The starting design is an 89-residue minibinder that rests its fourth helix against a largely helical surface of ScpB, a subunit of the SMC-Scp complex. All structures and outcomes here come from computation, and none has been measured in a lab.

Target sequence: MIFMEKIALLEAALFITEKPLKIEKLKEILKTDEEEIIKLIEYLKKKYESPEHGIEISDIGGYRLVVKSTFLDKVKKLTRHADLSRGLLRVLSIVAHYKSVKQSDLVKLLGNRVYEYVDKLEEMGFIKTEKSSRTKVITLTKHFEEYFKTKNE

Starting binder: SEEEKAELRREAEEVIAELEAAGMSPEDIAVLKAAVADPSSDRAEDIVADFIVGDSEDGEIDPAFSDDFSEEQFRLLFRMYGLTILLQQ

Backbone model:
């Protein structure tokens, strides 16, 4: 694989990844050594320094593409973080509607990402889960109800 | 099923009437009525969500809820959002 093809593969990997990619993972993807990976990364970093680019490489926790800070506020609602927040809202509203709902029914309605949403909402204390047969039954907590009461003070 | 969707639409209309009785503005009511009329659109969900979700800072991991509405109005909007999601299915 020639240098320019490795650059393109690196860029594609940094674009599609959800979590920062560490050097060891990049070695597997690009089938090359650490020294060459560092050169490829520096090449891309220099390319993205141009003001015509709205993205840059972050090296926090590994490597990935991020939006330059000057543009972040203008586009942040398009991020996967905003998508996750919408998913949390969807689950909350369905549970509020039915008062009590099976996780398996939520998955049928909203897809497999429901497992992630339920885990997050339980961590936040907004829902509680109880095992029932081979699934979970999900209800809202008193903490969620108290959250509403205090938000508008 | 079509029966379930018809029942959900009736319930959504009732929620809108309750929001109107609770003092929601005629402009906002008109927006919600439009969303119920075309619930299969991705825009219907976004419209109702925009009433519920306030502005958030980048990096927040929990929902940021609007403070523009009374507790009663907010409960009804949340119920409305759930109905919108169910009508899309």
């Amino acid at each position: 694989m020639i240098f320019m093809e490795k650059i393109a593969l690196l860029e594609a990997a940094l674009f599609i990844t959800e979590k920062p990619l560490k050097i060891e993972k990049l070695k597997e993807i690009l089938k090359t050594d650490e020294e060459e990976i560092i050169k490829l990364i520096e090449y891309l970093k220099k390319k993205y320094e141009s003001p015509e680019h709205g993205i840059e490489i972050s090296d926090i926790g590994g490597y990935r593409l991020v939006v330059k800070s000057t543009f972040l506020d203008k586009v942040k609602k398009l991020t996967r973080h905003a998508d996750l927040s919408r998913g949390l809202l969807r689950v909350l509203s369905i549970v509020a509607h039915y008062k009590s709902v099976k996780q398996s029914d939520l998955v049928k309605l909203l897809g497999n990402r429901v497992y992630e949403y339920v885990d997050k909402l339980e961590e936040m204390g907004f829902i509680k889960t109880e095992k029932s047969s081979r699934t979970k039954v999900i209800t809202l907590t008193k903490h969620f109800e108290e959250y509403f009461k205090t938000k508008n003070e | 099923s079509e029966e379930e969707k018809a029942e959900l639409r009736r319930e959504a209309e009732e929620v809108i009437a309750e929001l109107e009785a609770a003092g929601m503005s005629p402009e906002d009511i008109a927006v919600l009525k439009a969303a119920v009329a075309d619930p299969s659109s991705d825009r219907a969900e976004d419209i109702v969500a925009d009433f519920i979700v306030g502005d958030s800072e980048d990096g927040e991991i929990d929902p940021a809820f609007s403070d523009d509405f009374s507790e009663e109005q907010f409960r009804l909007l949340f119920r409305m959002y759930g109905l919108t999601i169910l009508l899309q299915q």

On binder helix 4, F78 nestles among target L89, L92, S93, A96, F144 and F148, with F74, Y81, L83, I85 and L86 extending the contact. Binder E45 and D46, on helix 3, form salt bridges with target R90 and R86 respectively.

## Mutant 1

Q: What happens with F69→N in a loop and F78→P in helix 4?

A: The modelled interaction gets much weaker. Binder F69 only grazes target N152, whereas F78 fills a hydrophobic patch, and the mutant has no reliable placement. Proline removes that ring and can distort a helix, making it the likelier culprit, though neither substitution is tested alone.

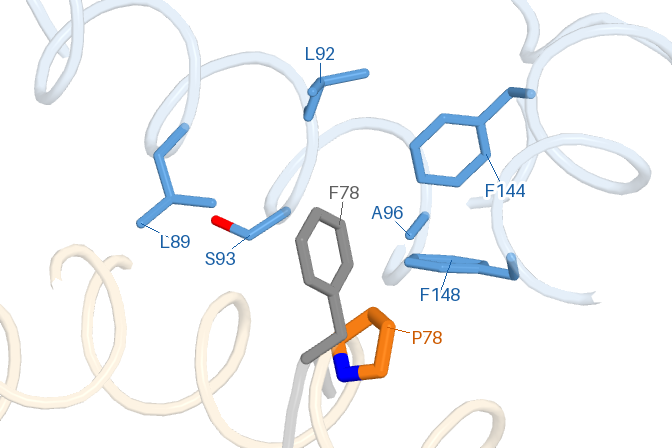
F78→P beside target L89, L92, S93, A96, F144 and F148, with the old side chain gray, the new one orange and target residues blue. The close-ups each come from a single predicted structure, whose polar contacts are dashed; the text goes by what most predictions agree on, which may be fewer bonds.

## Mutant 2

Q: How do I61→Q in a loop and Y81→I in helix 4 fare?

A: They come out far behind in the prediction. Binder I61 originally meets target K120, and Y81 covers target L89, R90 and S93. No dependable pose remains, perhaps because both substitutions reduce nonpolar surface.

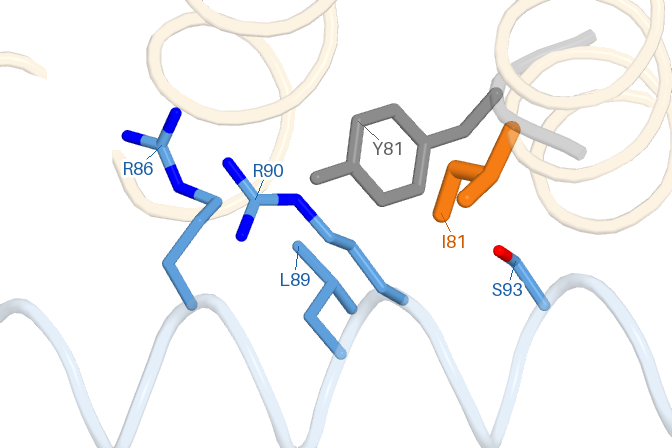
Y81→I near target R86, L89, R90 and S93.

## Mutant 3

Q: What about L8→M in helix 1 with L83→Y in helix 4?

A: This is a poorer predicted binder. Binder position 8 trades a faint contact with target H97 for one with Y98, while position 83 stays against target H97. Binder I61 leaves target K120, but the contacts single out neither substitution.

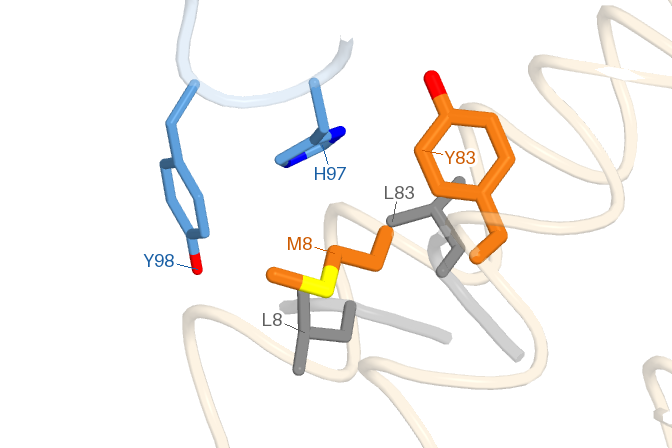
L83→Y and L8→M with target H97 and Y98.

## Mutant 4

Q: Does the loop substitution V53→T matter?

A: The prediction is essentially unchanged. Valine and the similarly shaped threonine both merely brush target L89, so the added hydroxyl probably has little to disturb.

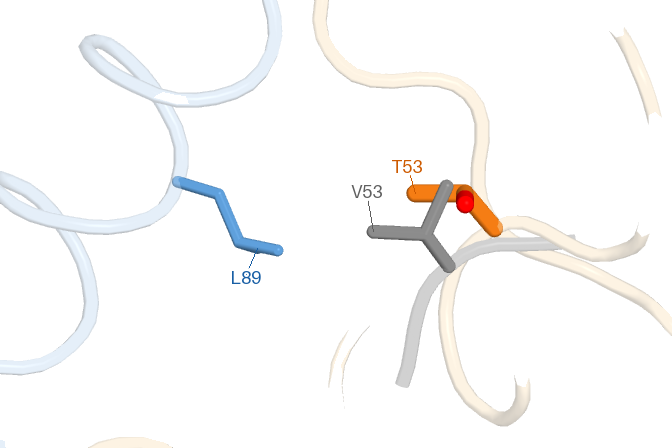
V53→T beside target L89.

## Mutant 5

Q: What follows from E45→D in helix 3 and G59→A in a loop?

A: The pair is disfavored by the calculation. Beforehand, binder E45 pairs with target R90 and G59 skims target H81; afterward, the placement is uncertain. Aspartate may be too short for the salt bridge, or alanine may restrict the loop.

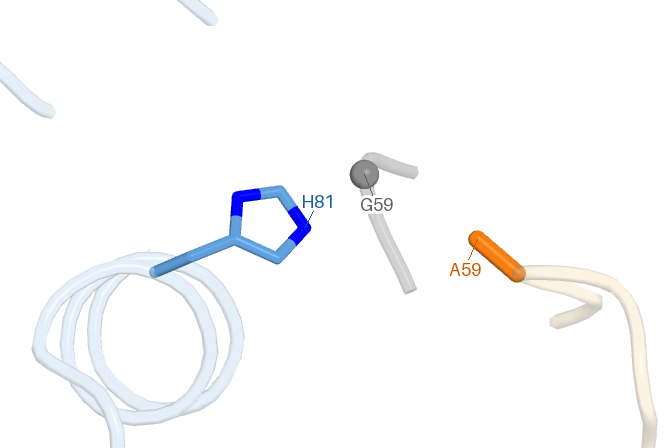
G59→A beside target H81.

## Mutant 6

Q: What does E71→D do in helix 4?

A: It is expected to reduce affinity sharply. Binder E71 only lightly touches target K149 and N152, yet the mutant cannot be placed with confidence. Those contacts explain little, though aspartate's shorter reach or lower helix propensity could matter.

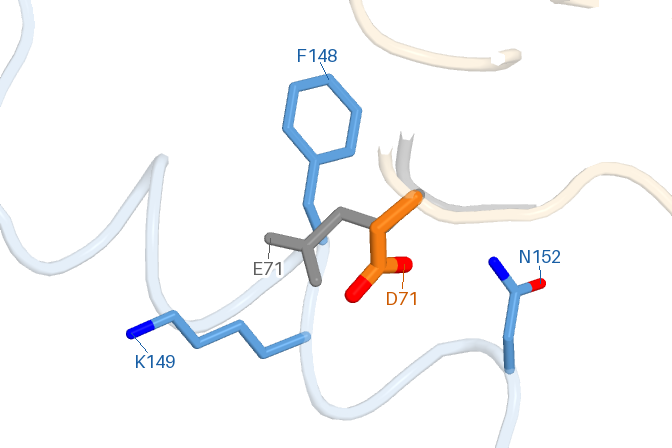
E71→D near target F148, K149 and N152.

## Mutant 7

Q: How does the binder respond to the loop substitutions D55→E and S66→D?

A: It becomes a far poorer predicted binder. Binder D55 has no stable target partner, and S66 just reaches target K151 and N152. These sparse contacts do not explain why the mutant lacks a trustworthy pose.

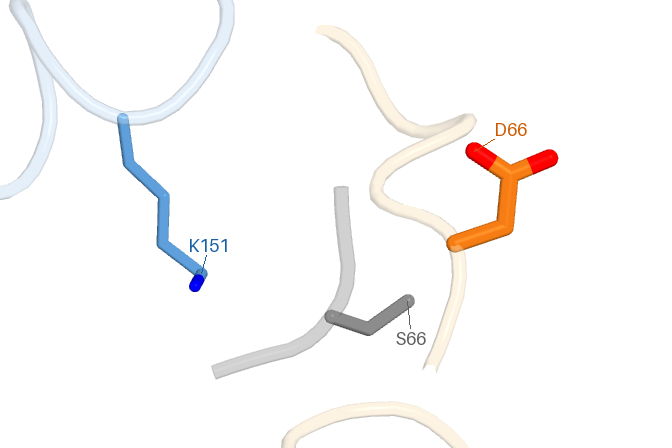
S66→D beside target K151.

## Mutant 8

Q: What is the effect of F65→Q in a loop?

A: The mutant comes out about level in the prediction. Binder F65 lies against target Y147 and makes a backbone hydrogen bond to target K151, and glutamine keeps neither contact. The pose shifts, however, bringing binder V53, I61 and P63 onto target L89, L88 and Y147 respectively, which may compensate.

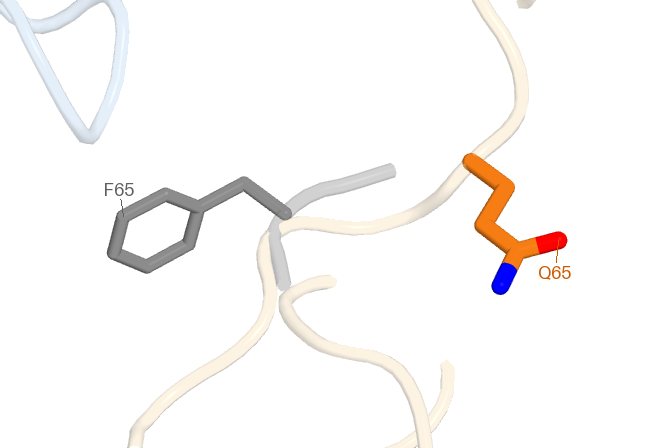
F65→Q, with no target residue close enough to draw.

## Mutant 9

Q: What comes of E45→R in helix 3?

A: The calculation strongly disfavors it. Binder E45 forms a salt bridge with target R90, and the mutant has no convincing pose. Replacing attraction with repulsion between two arginines is a plausible cause.

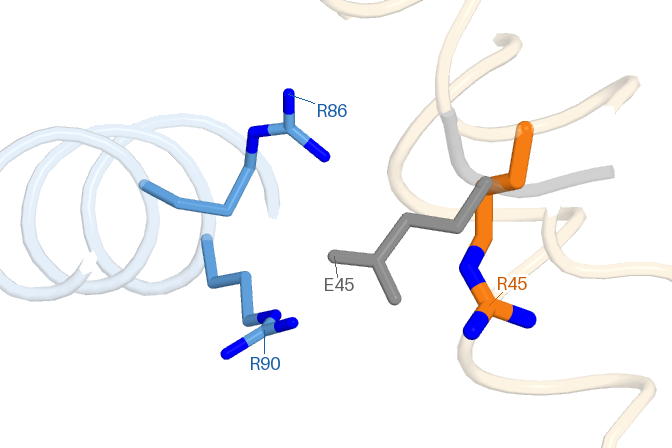
E45→R near target R86 and R90.

## Mutant 10

Q: How does I85→V in helix 4 compare?

A: The modelled interaction gets stronger, and this mutant replaces the starting design as the current lead. Valine still meets target R90 and I94, but its smaller size may let the binder resettle. Binder V53 now presses on target L89, while I61 meets target F148 and gains a backbone hydrogen bond to target Y147. Loop contacts with target K120 and M124 disappear.

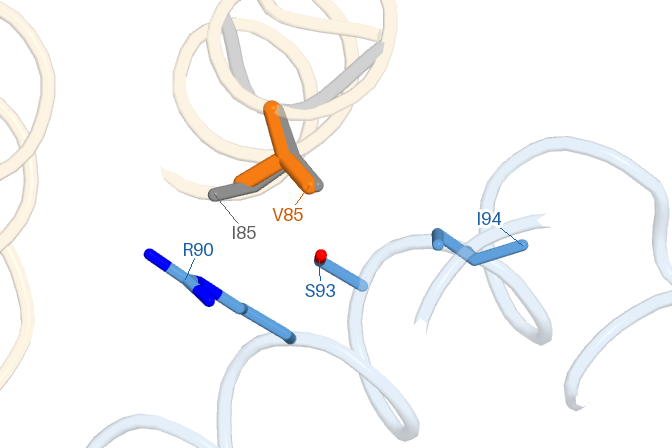
I85→V with target R90, S93 and I94.

## Mutant 11

Q: With V85 carried forward, what does the loop substitution S70→T do?

A: Predicted binding stays about the same, so the current lead stands. The pose moves, but neither side chain holds a contact with the target.

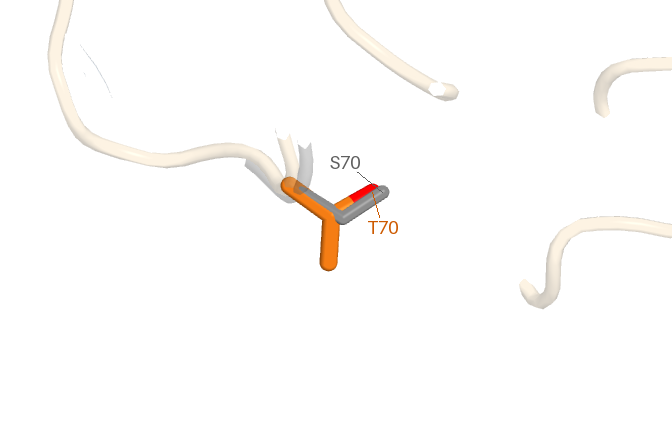
S70→T, with no target residue near enough to show.

## Mutant 12

Q: And E4→R in helix 1?

A: The calculation has no clear preference, and the substitution is not kept. Binder E4 has no lasting target contact, and arginine only grazes target Y98. The pose shifts, with binder Y81 settling against target R90.

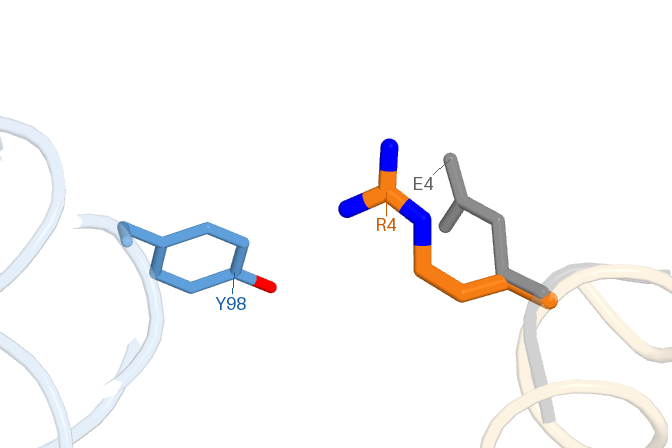
E4→R beside target Y98.

## Mutant 13

Q: What happens when helix 4 takes both F74→K and L86→M?

A: The mutant comes out far ahead in the prediction and becomes the current lead. Binder position 74 moves from target F148 to K149. Binder M86 keeps leucine's contacts with target I94, H97 and Y98 and also reaches L109, plausibly through its longer, flexible chain. Binder E71 and R75 gain hydrogen bonds to the backbone of target K151, and E60 gains a backbone hydrogen bond to target S85, although some packing is lost elsewhere. Neither substitution can be credited alone.

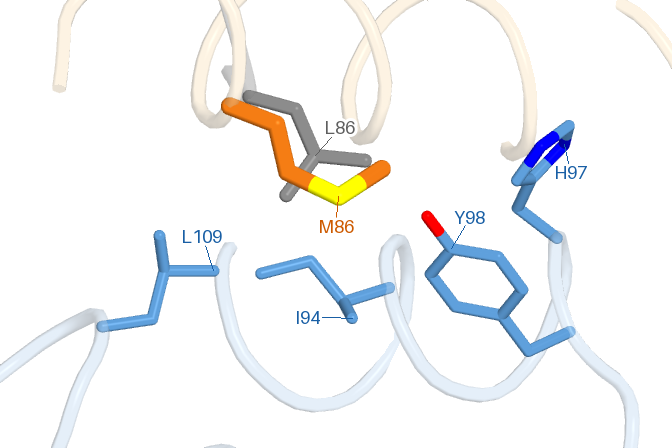
L86→M among target I94, H97, Y98 and L109.

## Mutant 14

Q: On this background, how do A30→E in helix 2 and V53→T in a loop fare?

A: They are expected to reduce affinity. Binder position 30 has no steady target partner either way. Binder V53 now sits against target L89, which threonine scarcely touches, and the shifted pose loses backbone hydrogen bonds to target S85 and Y147. The previously neutral V53→T may cost more once valine is engaged, though A30→E could also contribute.

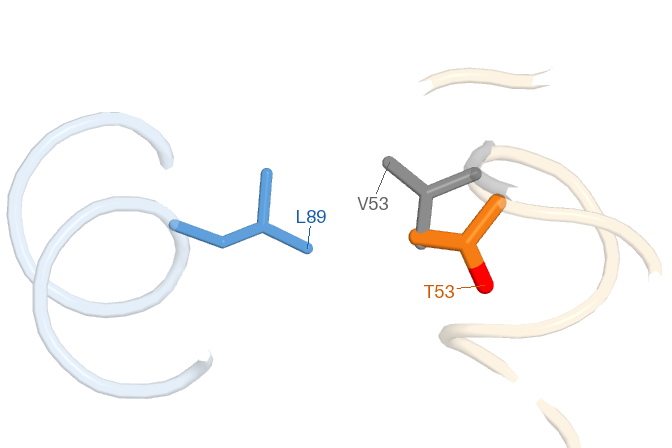
V53→T next to target L89.

## Mutant 15

Q: What about E45→Y in helix 3 with F78→S in helix 4?

A: The modelled interaction gets far weaker. In the current lead, E45 bridges target R86 and R90, while F78 contacts target L89, S93, F144, F148 and T150. The mutant has no reliable pose, plausibly because it sheds both a charge pairing and a large hydrophobic anchor.

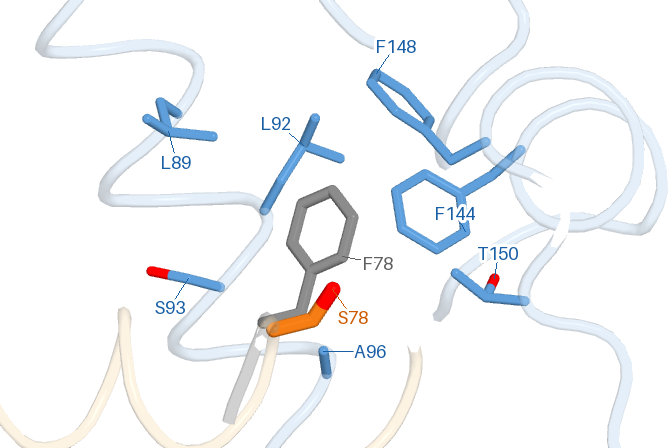
F78→S with target residues including L89, S93, F144, F148 and T150.

## Mutant 16

Q: How do D58→G in a loop and Y81→H in helix 4 compare?

A: They fall far behind in the prediction. Glycine gives up binder D58's contact with target A82. Histidine retains tyrosine's contacts with target L89, R90 and S93 and adds a hydrogen bond to that serine. As the pose shifts, binder D50 replaces E45 and D46 at target R86, and binder E71 loses its hydrogen bond to target K151. The losses apparently outweigh the gains.

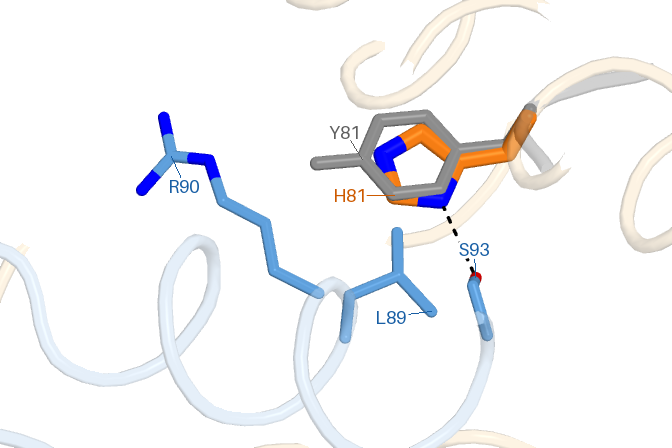
Y81→H with target L89, R90 and S93.

## Mutant 17

Q: What does E71→L do in helix 4?

A: It is heavily disfavored by the calculation. Binder E71 lies along target K149, T150 and K151, hydrogen bonding to the last one's backbone. Leucine's side chain cannot make that bond and only brushes target F148. Loop contacts with target S85, L89 and Y147 also vanish, suggesting that glutamate helps hold the wider pose.

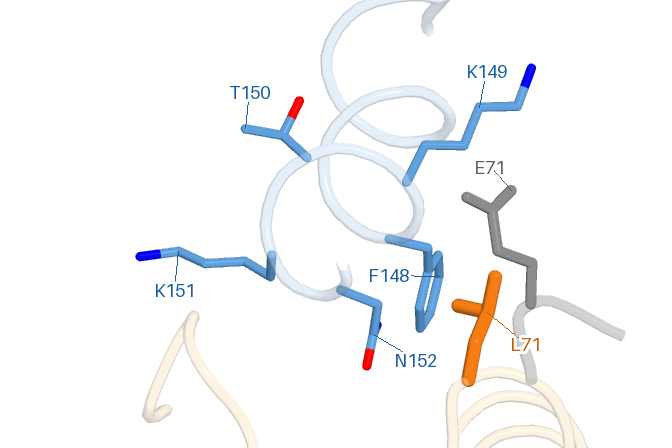
E71→L near target F148, K149, T150, K151 and N152.

## The resulting design

The best design overall is mutant 13, which carries F74→K, I85→V and L86→M and is a far better predicted binder than the start.

Final binder: SEEEKAELRREAEEVIAELEAAGMSPEDIAVLKAAVADPSSDRAEDIVADFIVGDSEDGEIDPAFSDDFSEEQKRLLFRMYGLTVMLQQ

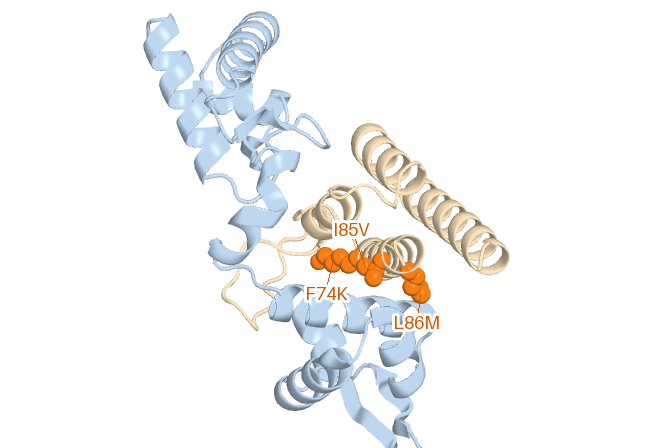
The whole final complex, with the target pale blue, the binder pale orange and side chains that differ from the start as orange spheres.

Against ScpB, the predictions favor a helix with a hydrophobic face: aromatic F78 against target L89, F144 and F148, Y81 across target L89, R90 and S93, and compact V85 at target R90. Flexible M86, near target I94 and L109, and K74, beside target K149, are favored as a pair. Support for F78 and Y81 rests on their contacts and on double mutants.

Around that face, the predictions favor glutamate at binder position 45, facing target R86 and R90, and at position 71, reaching the backbone of target K151. Nonpolar V53 appears useful once it meets target L89, while binder positions 4, 65 and 70 tolerate the substitutions tried. The calculations argue against a positive charge at binder position 45, a shorter or nonpolar side chain at 71, and probably any loss of the large aromatic rings at 78 and 81.